User: What surface does this nanobody cover on its target, a peptidoglycan binding-like domain-containing protein from Flavonifractor?

Target: MYDWTPIPPGGRSAALQPAQAMFLELSQVLNGPQPGPVDGRHSGTSIQNVLWLQRMLGQAQTGVLDGPLFFRLAHLHRLCRRCGGT

Starting binder: QVQLVESGGGSVQAGGSLRLSCAASGQTSDIELFGWFRQAPGKEREGVAALLVEFDVAYYADSVKGRFTVSLDNAKNTVYLQMNSLKPEDTALYYCAATTDVPPEPPDPDDYDYWGQGTQVTVSA

Predicted complex (target, then binder):
Amino acid sequence: MYDWTPIPPGGRSAALQPAQAMFLELSQVLNGPQPGPVDGRHSGTSIQNVLWLQRMLGQAQTGVLDGPLFFRLAHLHRLCRRCGGT
Amino acid sequence: QVQLVESGGGSVQAGGSLRLSCAASGQTSDIELFGWFRQAPGKEREGVAALLVEFDVAYYADSVKGRFTVSLDNAKNTVYLQMNSLKPEDTALYYCAATTDVPPEPPDPDDYDYWGQGTQVTVSA
């Protein structure tokens, strides 16, 4: 299993920025995710979007973004581009 | 479609460094995930590192984290694996792999469509 340092609520990481960008794009086509800043700070909307994703996946709603959850987000984002693309 | 050719393998003493290269050719613009895998004799092929191309996000196996670095040179369509502080247990045949999709789980070999032939890395005590 590939792993990376989990980002808990209140954390800060440049690696969060790709996830924030994906949530921003998803917010334009899905009702659950909300638009927020892409700044690497895991607060506010960033936490709420991770909680939303965890709820969608039936996982514990910790607000922690880890490597496995990032792959699930990237997969969903890829699917939405394929389905929502022109 | 896509061809992958590894290079840079060889023999080195423990504590040494090597840089593996993986030159991608063909329809490379569609690649979304590169992976490095390795297989030691008598063992299953295991993931070493992965790179999500669009996001420039790298993942590492716990056994190599802090010692190995994956990177991409988009201009040359070449993926690198910088291996520092090498140990005898890093001895294996190293493979480059690629695919045009992003799997829902952490990557495993079955998720990759394209594979190189492998390059041998041997680390002596």

Reply: It covers a helical face, including Met22, Phe70, Phe71, His75, Arg78 and Arg81, and the loop from Met1 to Trp4. All structures and outcomes here come from computation, not measurement. Numbering runs sequentially along each chain, without an antibody scheme. Each candidate alters the best binder design so far and is compared with it.

User: In the binder's CDR2, Glu54 forms a salt bridge with target Arg81, and Tyr59 touches Tyr2, Trp4, Gly67, Phe70 and Phe71. Do histidine in place of Glu54 and isoleucine in place of Tyr59 weaken or strengthen the association?

Reply: They are predicted to strengthen it, and both carry forward. His54 rests against Arg81, which now pairs with binder Glu32, and Ile59 keeps the aromatic contacts. Neither substitution can be credited alone.

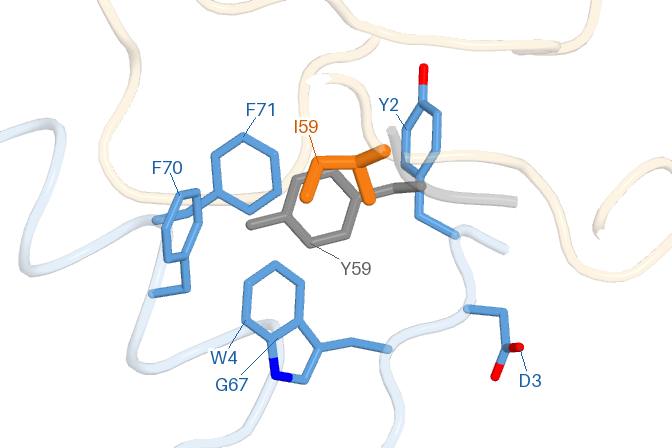
Isoleucine replacing Tyr59 near target Tyr2, Trp4, Phe70 and Phe71, with the old side chain gray, the new orange and target residues blue. Here and below, any dashes link polar atoms that lie close in one sampled model; the discussion ignores those that don't recur across predictions.

User: Pro109 in CDR3 has no steady target contact. What does alanine in its place do to the grip?

Reply: The modelled grip tightens, so Ala109 stays. It makes no steady contact either, leaving the gain unexplained.

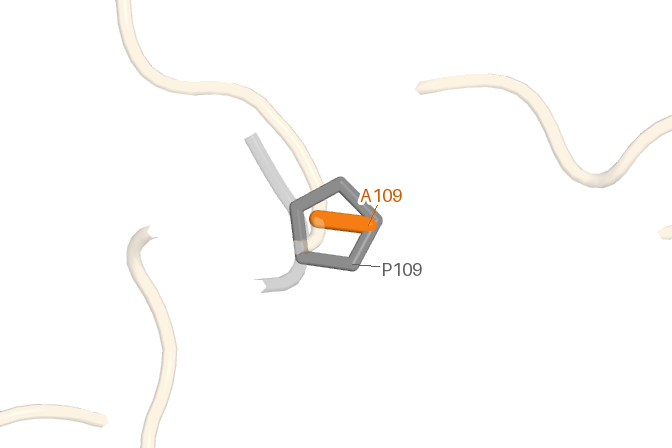
Alanine replacing Pro109, with no target residue close enough to draw.

User: His54 now lies against target His77, and binder Pro104 against His75. Do glutamate in place of His54 and alanine in place of Pro104 improve or spoil binding?

Reply: They are expected to spoil it badly. Ala104 still touches His75. Glu54 regains the Arg81 salt bridge but sits near target Glu25, so charge repulsion may contribute.

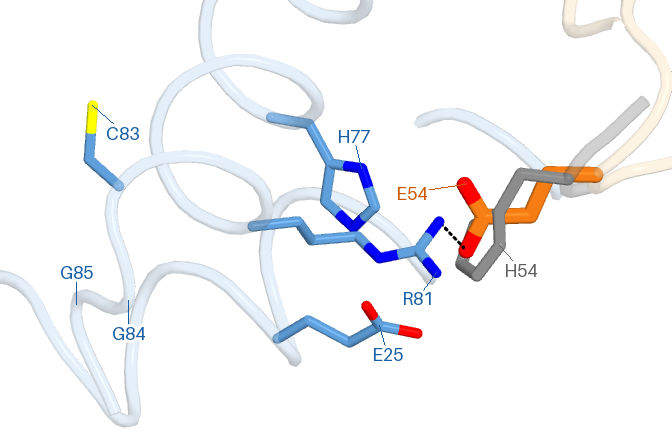
Glutamate replacing His54 near target Glu25, His77 and Arg81.

User: Glu32 in CDR1 forms a salt bridge with target Arg78. Does tyrosine in its place weaken or strengthen the association?

Reply: It weakens the predicted association greatly, and no reliable pose emerges. The arginines here probably favor a negative partner.

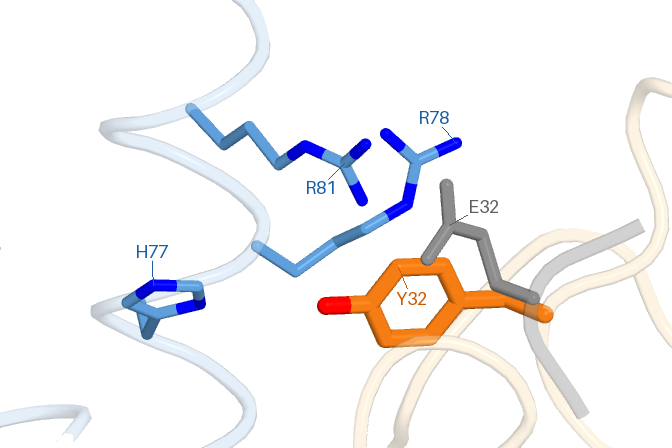
Tyrosine replacing Glu32 near target Arg78 and Arg81.

User: Leu52 in CDR2 leans on target Phe70. How does serine in its place affect the grip?

Reply: The computed grip is far weaker, with the binder's placement uncertain. Small, polar serine probably cannot cover that hydrophobic patch.

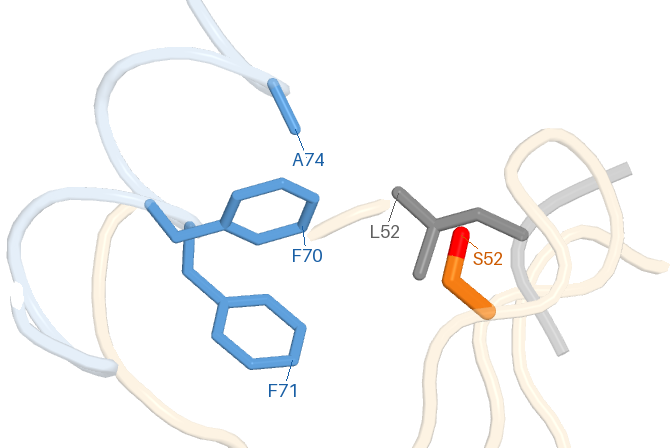
Serine replacing Leu52 near target Phe70 and Phe71.

User: Does asparagine in place of Pro104, which touches target His75, help or harm binding?

Reply: It seems to do neither in the predictions, so proline stays. Asn104 keeps His75 and adds Arg72, suggesting some tolerance here.

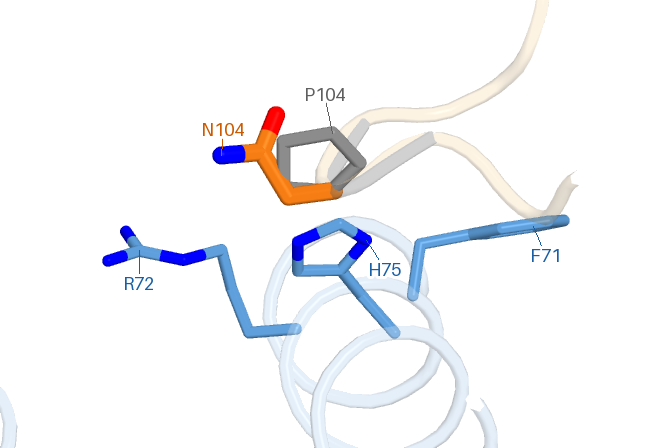
Asparagine replacing Pro104 near target Arg72 and His75.

User: Phe55 contacts target Ala21, Met22, Glu25 and His77, while binder Pro103 grazes Phe71 and His75. Do leucine in place of Phe55 and asparagine in place of Pro103 weaken or strengthen the association?

Reply: They are predicted to weaken it sharply, leaving no dependable pose. Losing proline's rigidity could unsettle CDR3, but either substitution may be responsible.

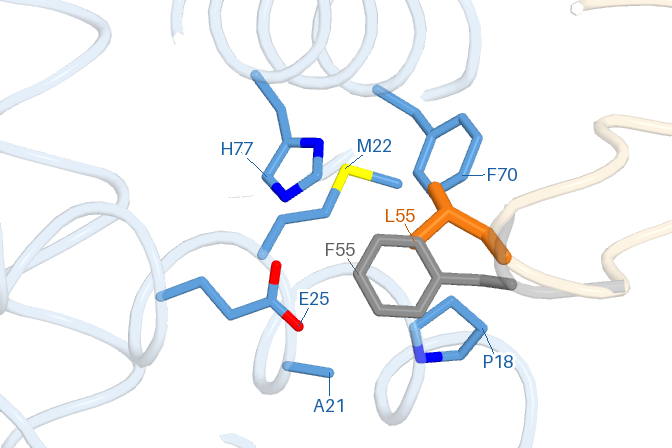
Leucine replacing Phe55, laid onto the earlier design's pose, near target Ala21, Met22 and His77.

User: Thr100 has a backbone hydrogen bond with target Arg78, which binder Asp101 brushes. What do arginine in place of Thr100 and leucine in place of Asp101 do to the grip?

Reply: The modelled grip is much looser. The hydrogen bond moves to target Arg82, and Leu101 meets His75 and Leu79. Extra positive charge probably suits this arginine-rich patch poorly.

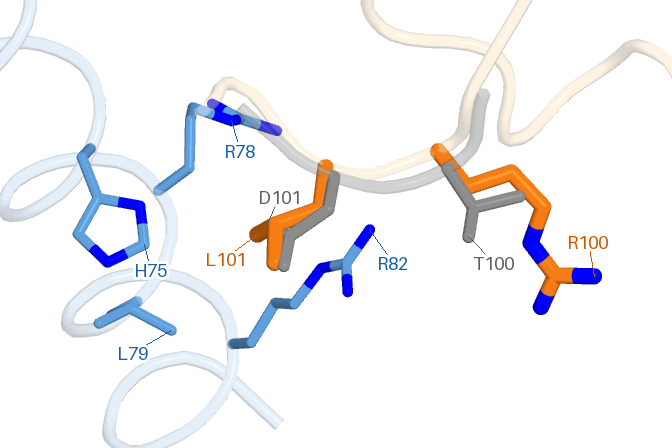
Arginine replacing Thr100 and leucine replacing Asp101 near target His75, Arg78, Leu79 and Arg82.

User: Ile59 touches target Tyr2, Trp4 and Phe71. Do tyrosine in its place and glycine in place of the lightly contacting Pro103 improve or spoil binding?

Reply: They spoil predicted binding severely, with no trustworthy pose. The starting design accommodates Tyr59, so suspicion leans toward flexible glycine.

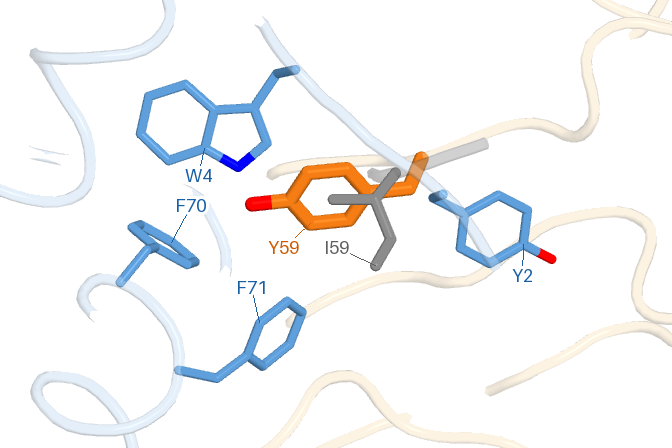
Tyrosine replacing Ile59 near target Tyr2, Trp4, Phe70 and Phe71.

User: Ala50 in CDR2 touches target Tyr2. Do glycine in its place and valine in place of Pro103 weaken or strengthen the association?

Reply: The expected association is far weaker, and the pose unresolved. Every candidate lacking Pro103 fares this way, hinting that it shapes the loop, although each carries a second substitution.

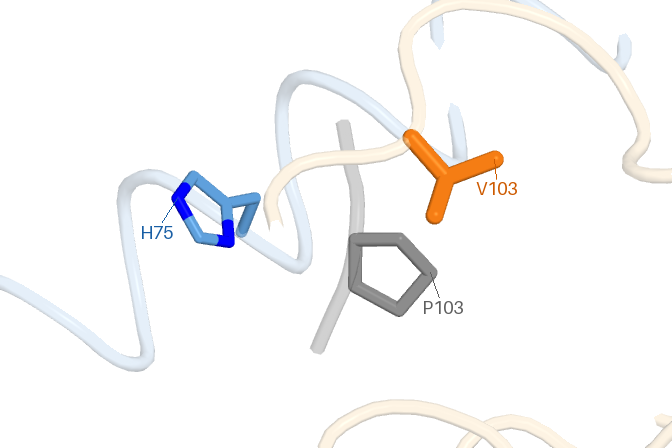
Valine replacing Pro103 near target His75.

User: How does the grip respond to methionine in place of Ile59, on the target's aromatic cluster, and asparagine in place of Asp101, at the edge of Arg78?

Reply: The computed grip is essentially unchanged, and neither is kept. Met59 touches the same three rings, while Asn101 skims Arg82. The charge at 101 seems dispensable.

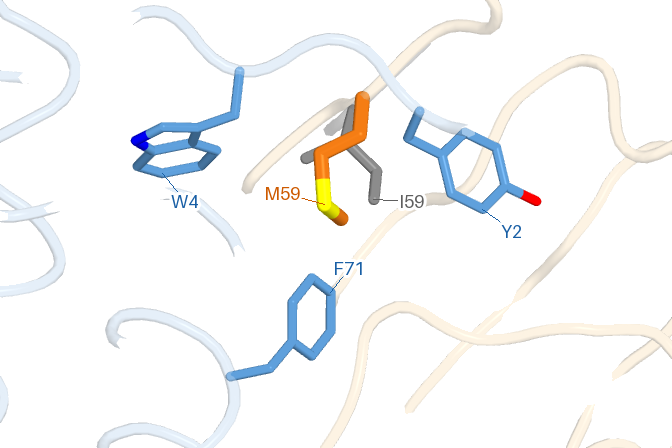
Methionine replacing Ile59 near target Tyr2, Trp4 and Phe71.

User: In CDR3, Glu105 grazes target Phe71 and Pro106 rests on it. Do histidine in place of Glu105 and tyrosine in place of Pro106 improve or spoil binding?

Reply: They improve predicted binding, and both join the best design so far. His105 remains peripheral, while Tyr106 reaches Tyr2, Gly67, Pro68 and Phe71. That broader packing is a plausible cause, though not tested alone.

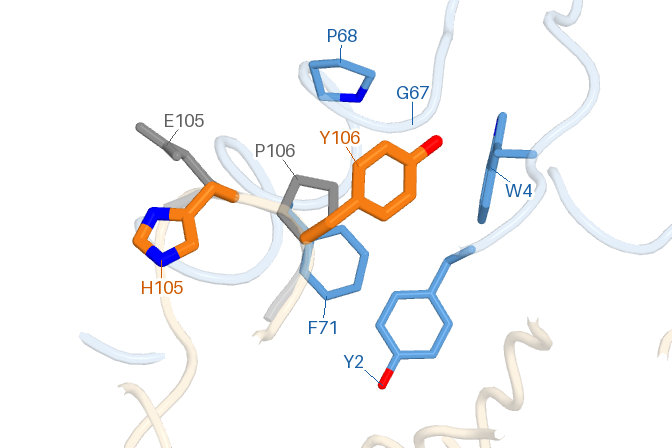
Histidine replacing Glu105 and tyrosine replacing Pro106 near target Tyr2, Gly67, Pro68 and Phe71.

User: Val102 contacts target Ala74, His75 and Arg78, with a backbone hydrogen bond to His75. Do isoleucine in its place and tyrosine in place of Ile59, on the aromatic cluster, weaken or strengthen the association?

Reply: They weaken it in the model. Ile102 keeps the hydrogen bond but loses its packing against His75. Tyr59 trades Phe71 for Phe70 and may be too bulky beside binder Tyr106.

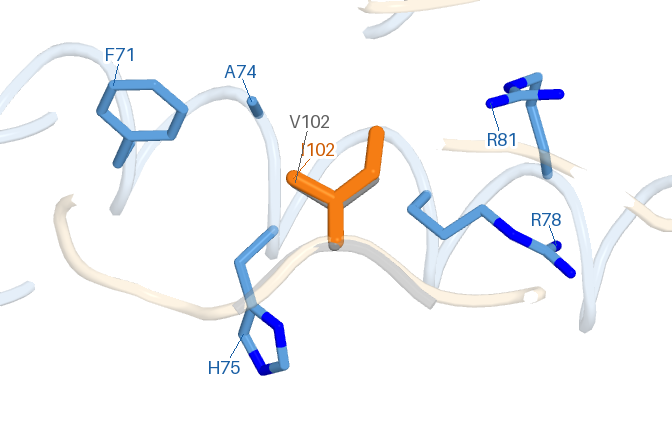
Isoleucine replacing Val102 near target Phe71, Ala74, His75 and Arg78.

User: Phe55 touches target Ala21, Met22 and His77. What do isoleucine in its place and glutamine in place of Val102, beside Ala74, do to the grip?

Reply: The predicted grip is far weaker. Ile55 retains only Met22, and Gln102 bonds to the His75 backbone but leaves Ala74 and Arg78. A polar side chain may suit that spot poorly.

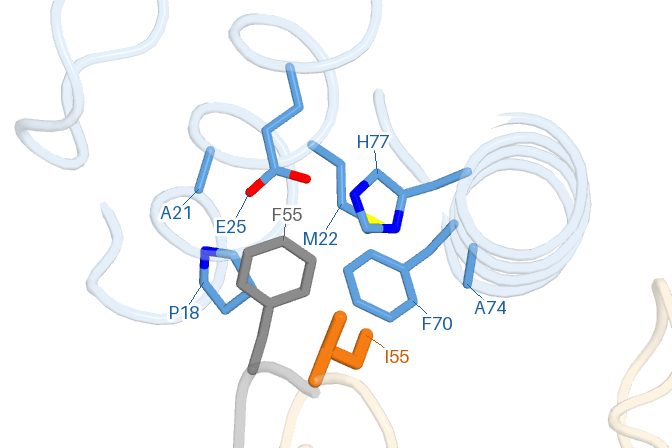
Isoleucine replacing Phe55 near target Ala21, Met22 and His77.

User: Tyr112 in CDR3 lacks steady target contact. Does tryptophan in its place help or harm binding?

Reply: It is expected to harm it. Trp112 makes no steady contact either, so the interface offers no explanation.

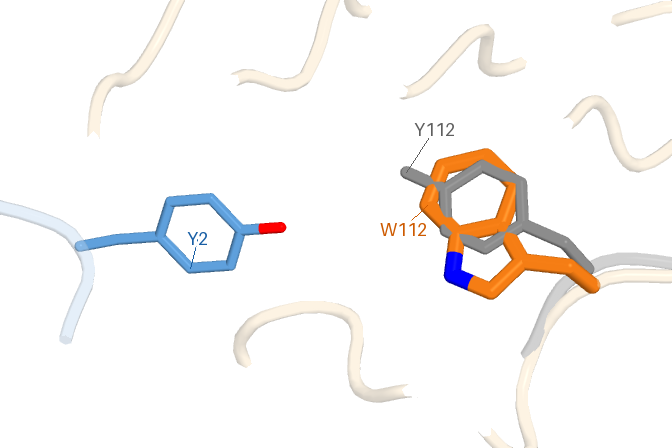
Tryptophan replacing Tyr112, with target Tyr2 shown.

User: Val102 and Pro104 both touch target His75. Do tryptophan in place of Val102 and threonine in place of Pro104 weaken or strengthen the association?

Reply: They weaken the modelled association greatly, and no convincing pose remains. Since position 104 tolerates asparagine, tryptophan's bulk is the likelier problem.

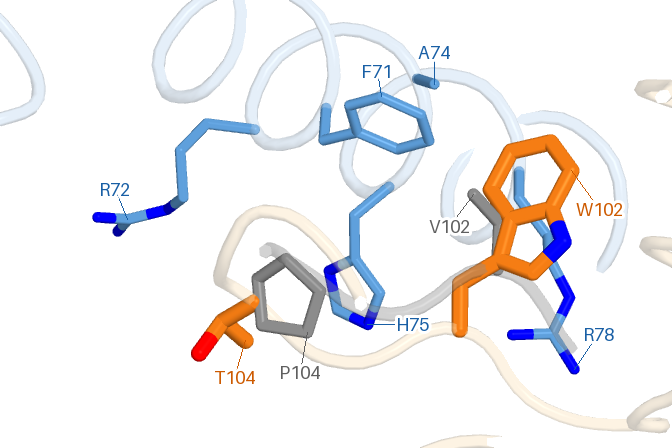
Tryptophan replacing Val102 and threonine replacing Pro104 near target Phe71, Ala74, His75 and Arg78.

User: How does the grip change with valine in place of Phe55, by target Met22, and isoleucine in place of Val102, by Ala74?

Reply: The computed grip strengthens, and both are kept. Val55 touches only Met22, while Ile102 reaches Phe71 as well as Ala74 and Arg78. Position 55 evidently needs no ring, and the earlier loss with Ile102 may reflect its partner, Tyr59.

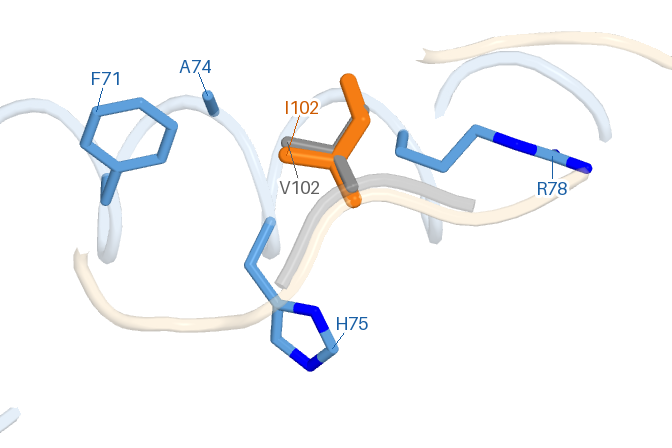
Isoleucine replacing Val102 near target Phe71, Ala74, His75 and Arg78.

User: Glu32 forms salt bridges with target Arg78 and Arg81, and binder His105 brushes Phe71. Do glutamine in place of Glu32 and phenylalanine in place of His105 improve or spoil binding?

Reply: They are predicted to spoil it badly. Phe105 stays peripheral, while Gln32 touches Arg78 but forms neither salt bridge. As with tyrosine there, lost charge is the likely cause.

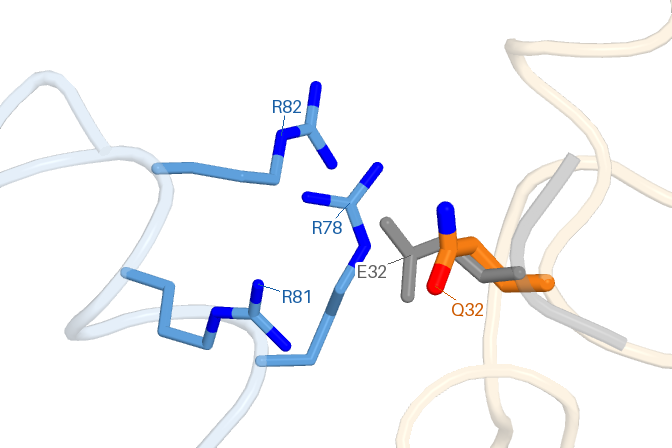
Glutamine replacing Glu32 near target Arg78, Arg81 and Arg82.

User: Which design is best overall, and what does this target want?

Reply: The best carries His54, Val55, Ile59, Ile102, His105, Tyr106 and Ala109. It is predicted to bind far better than the start, with a confidently modelled interface.

Final binder: QVQLVESGGGSVQAGGSLRLSCAASGQTSDIELFGWFRQAPGKEREGVAALLVHVDVAIYADSVKGRFTVSLDNAKNTVYLQMNSLKPEDTALYYCAATTDIPPHYPDADDYDYWGQGTQVTVSA

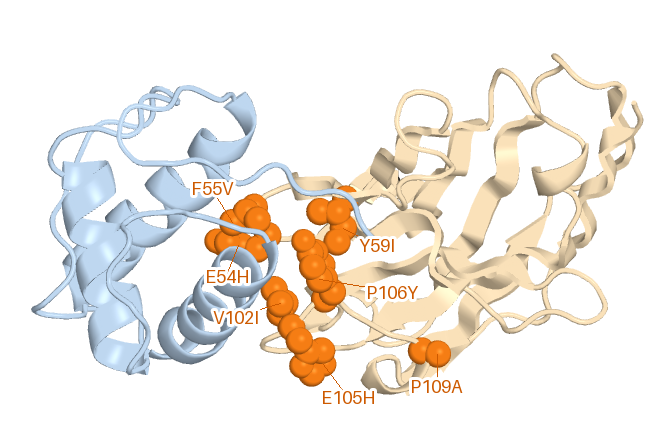
The final complex, with the target pale blue, the binder pale orange and side chains differing from the start as orange spheres.

The predictions favor glutamate at binder position 32, facing target Arg78 and Arg81, and histidine at 54, between Glu25, His77 and Arg81. They favor hydrophobic cover around target Phe71: leucine at 52, isoleucine or methionine at 59, isoleucine at 102 and tyrosine at 106, with valine at 55 against Met22. Away from close contact, they favor alanine at 109, tyrosine over tryptophan at 112, and probably proline at 103.

They argue against neutralizing position 32 or putting serine at 52. Less certainly, because these come from paired substitutions, they disfavor negative charge at 54, positive charge at 100, and polar or very bulky side chains at 102.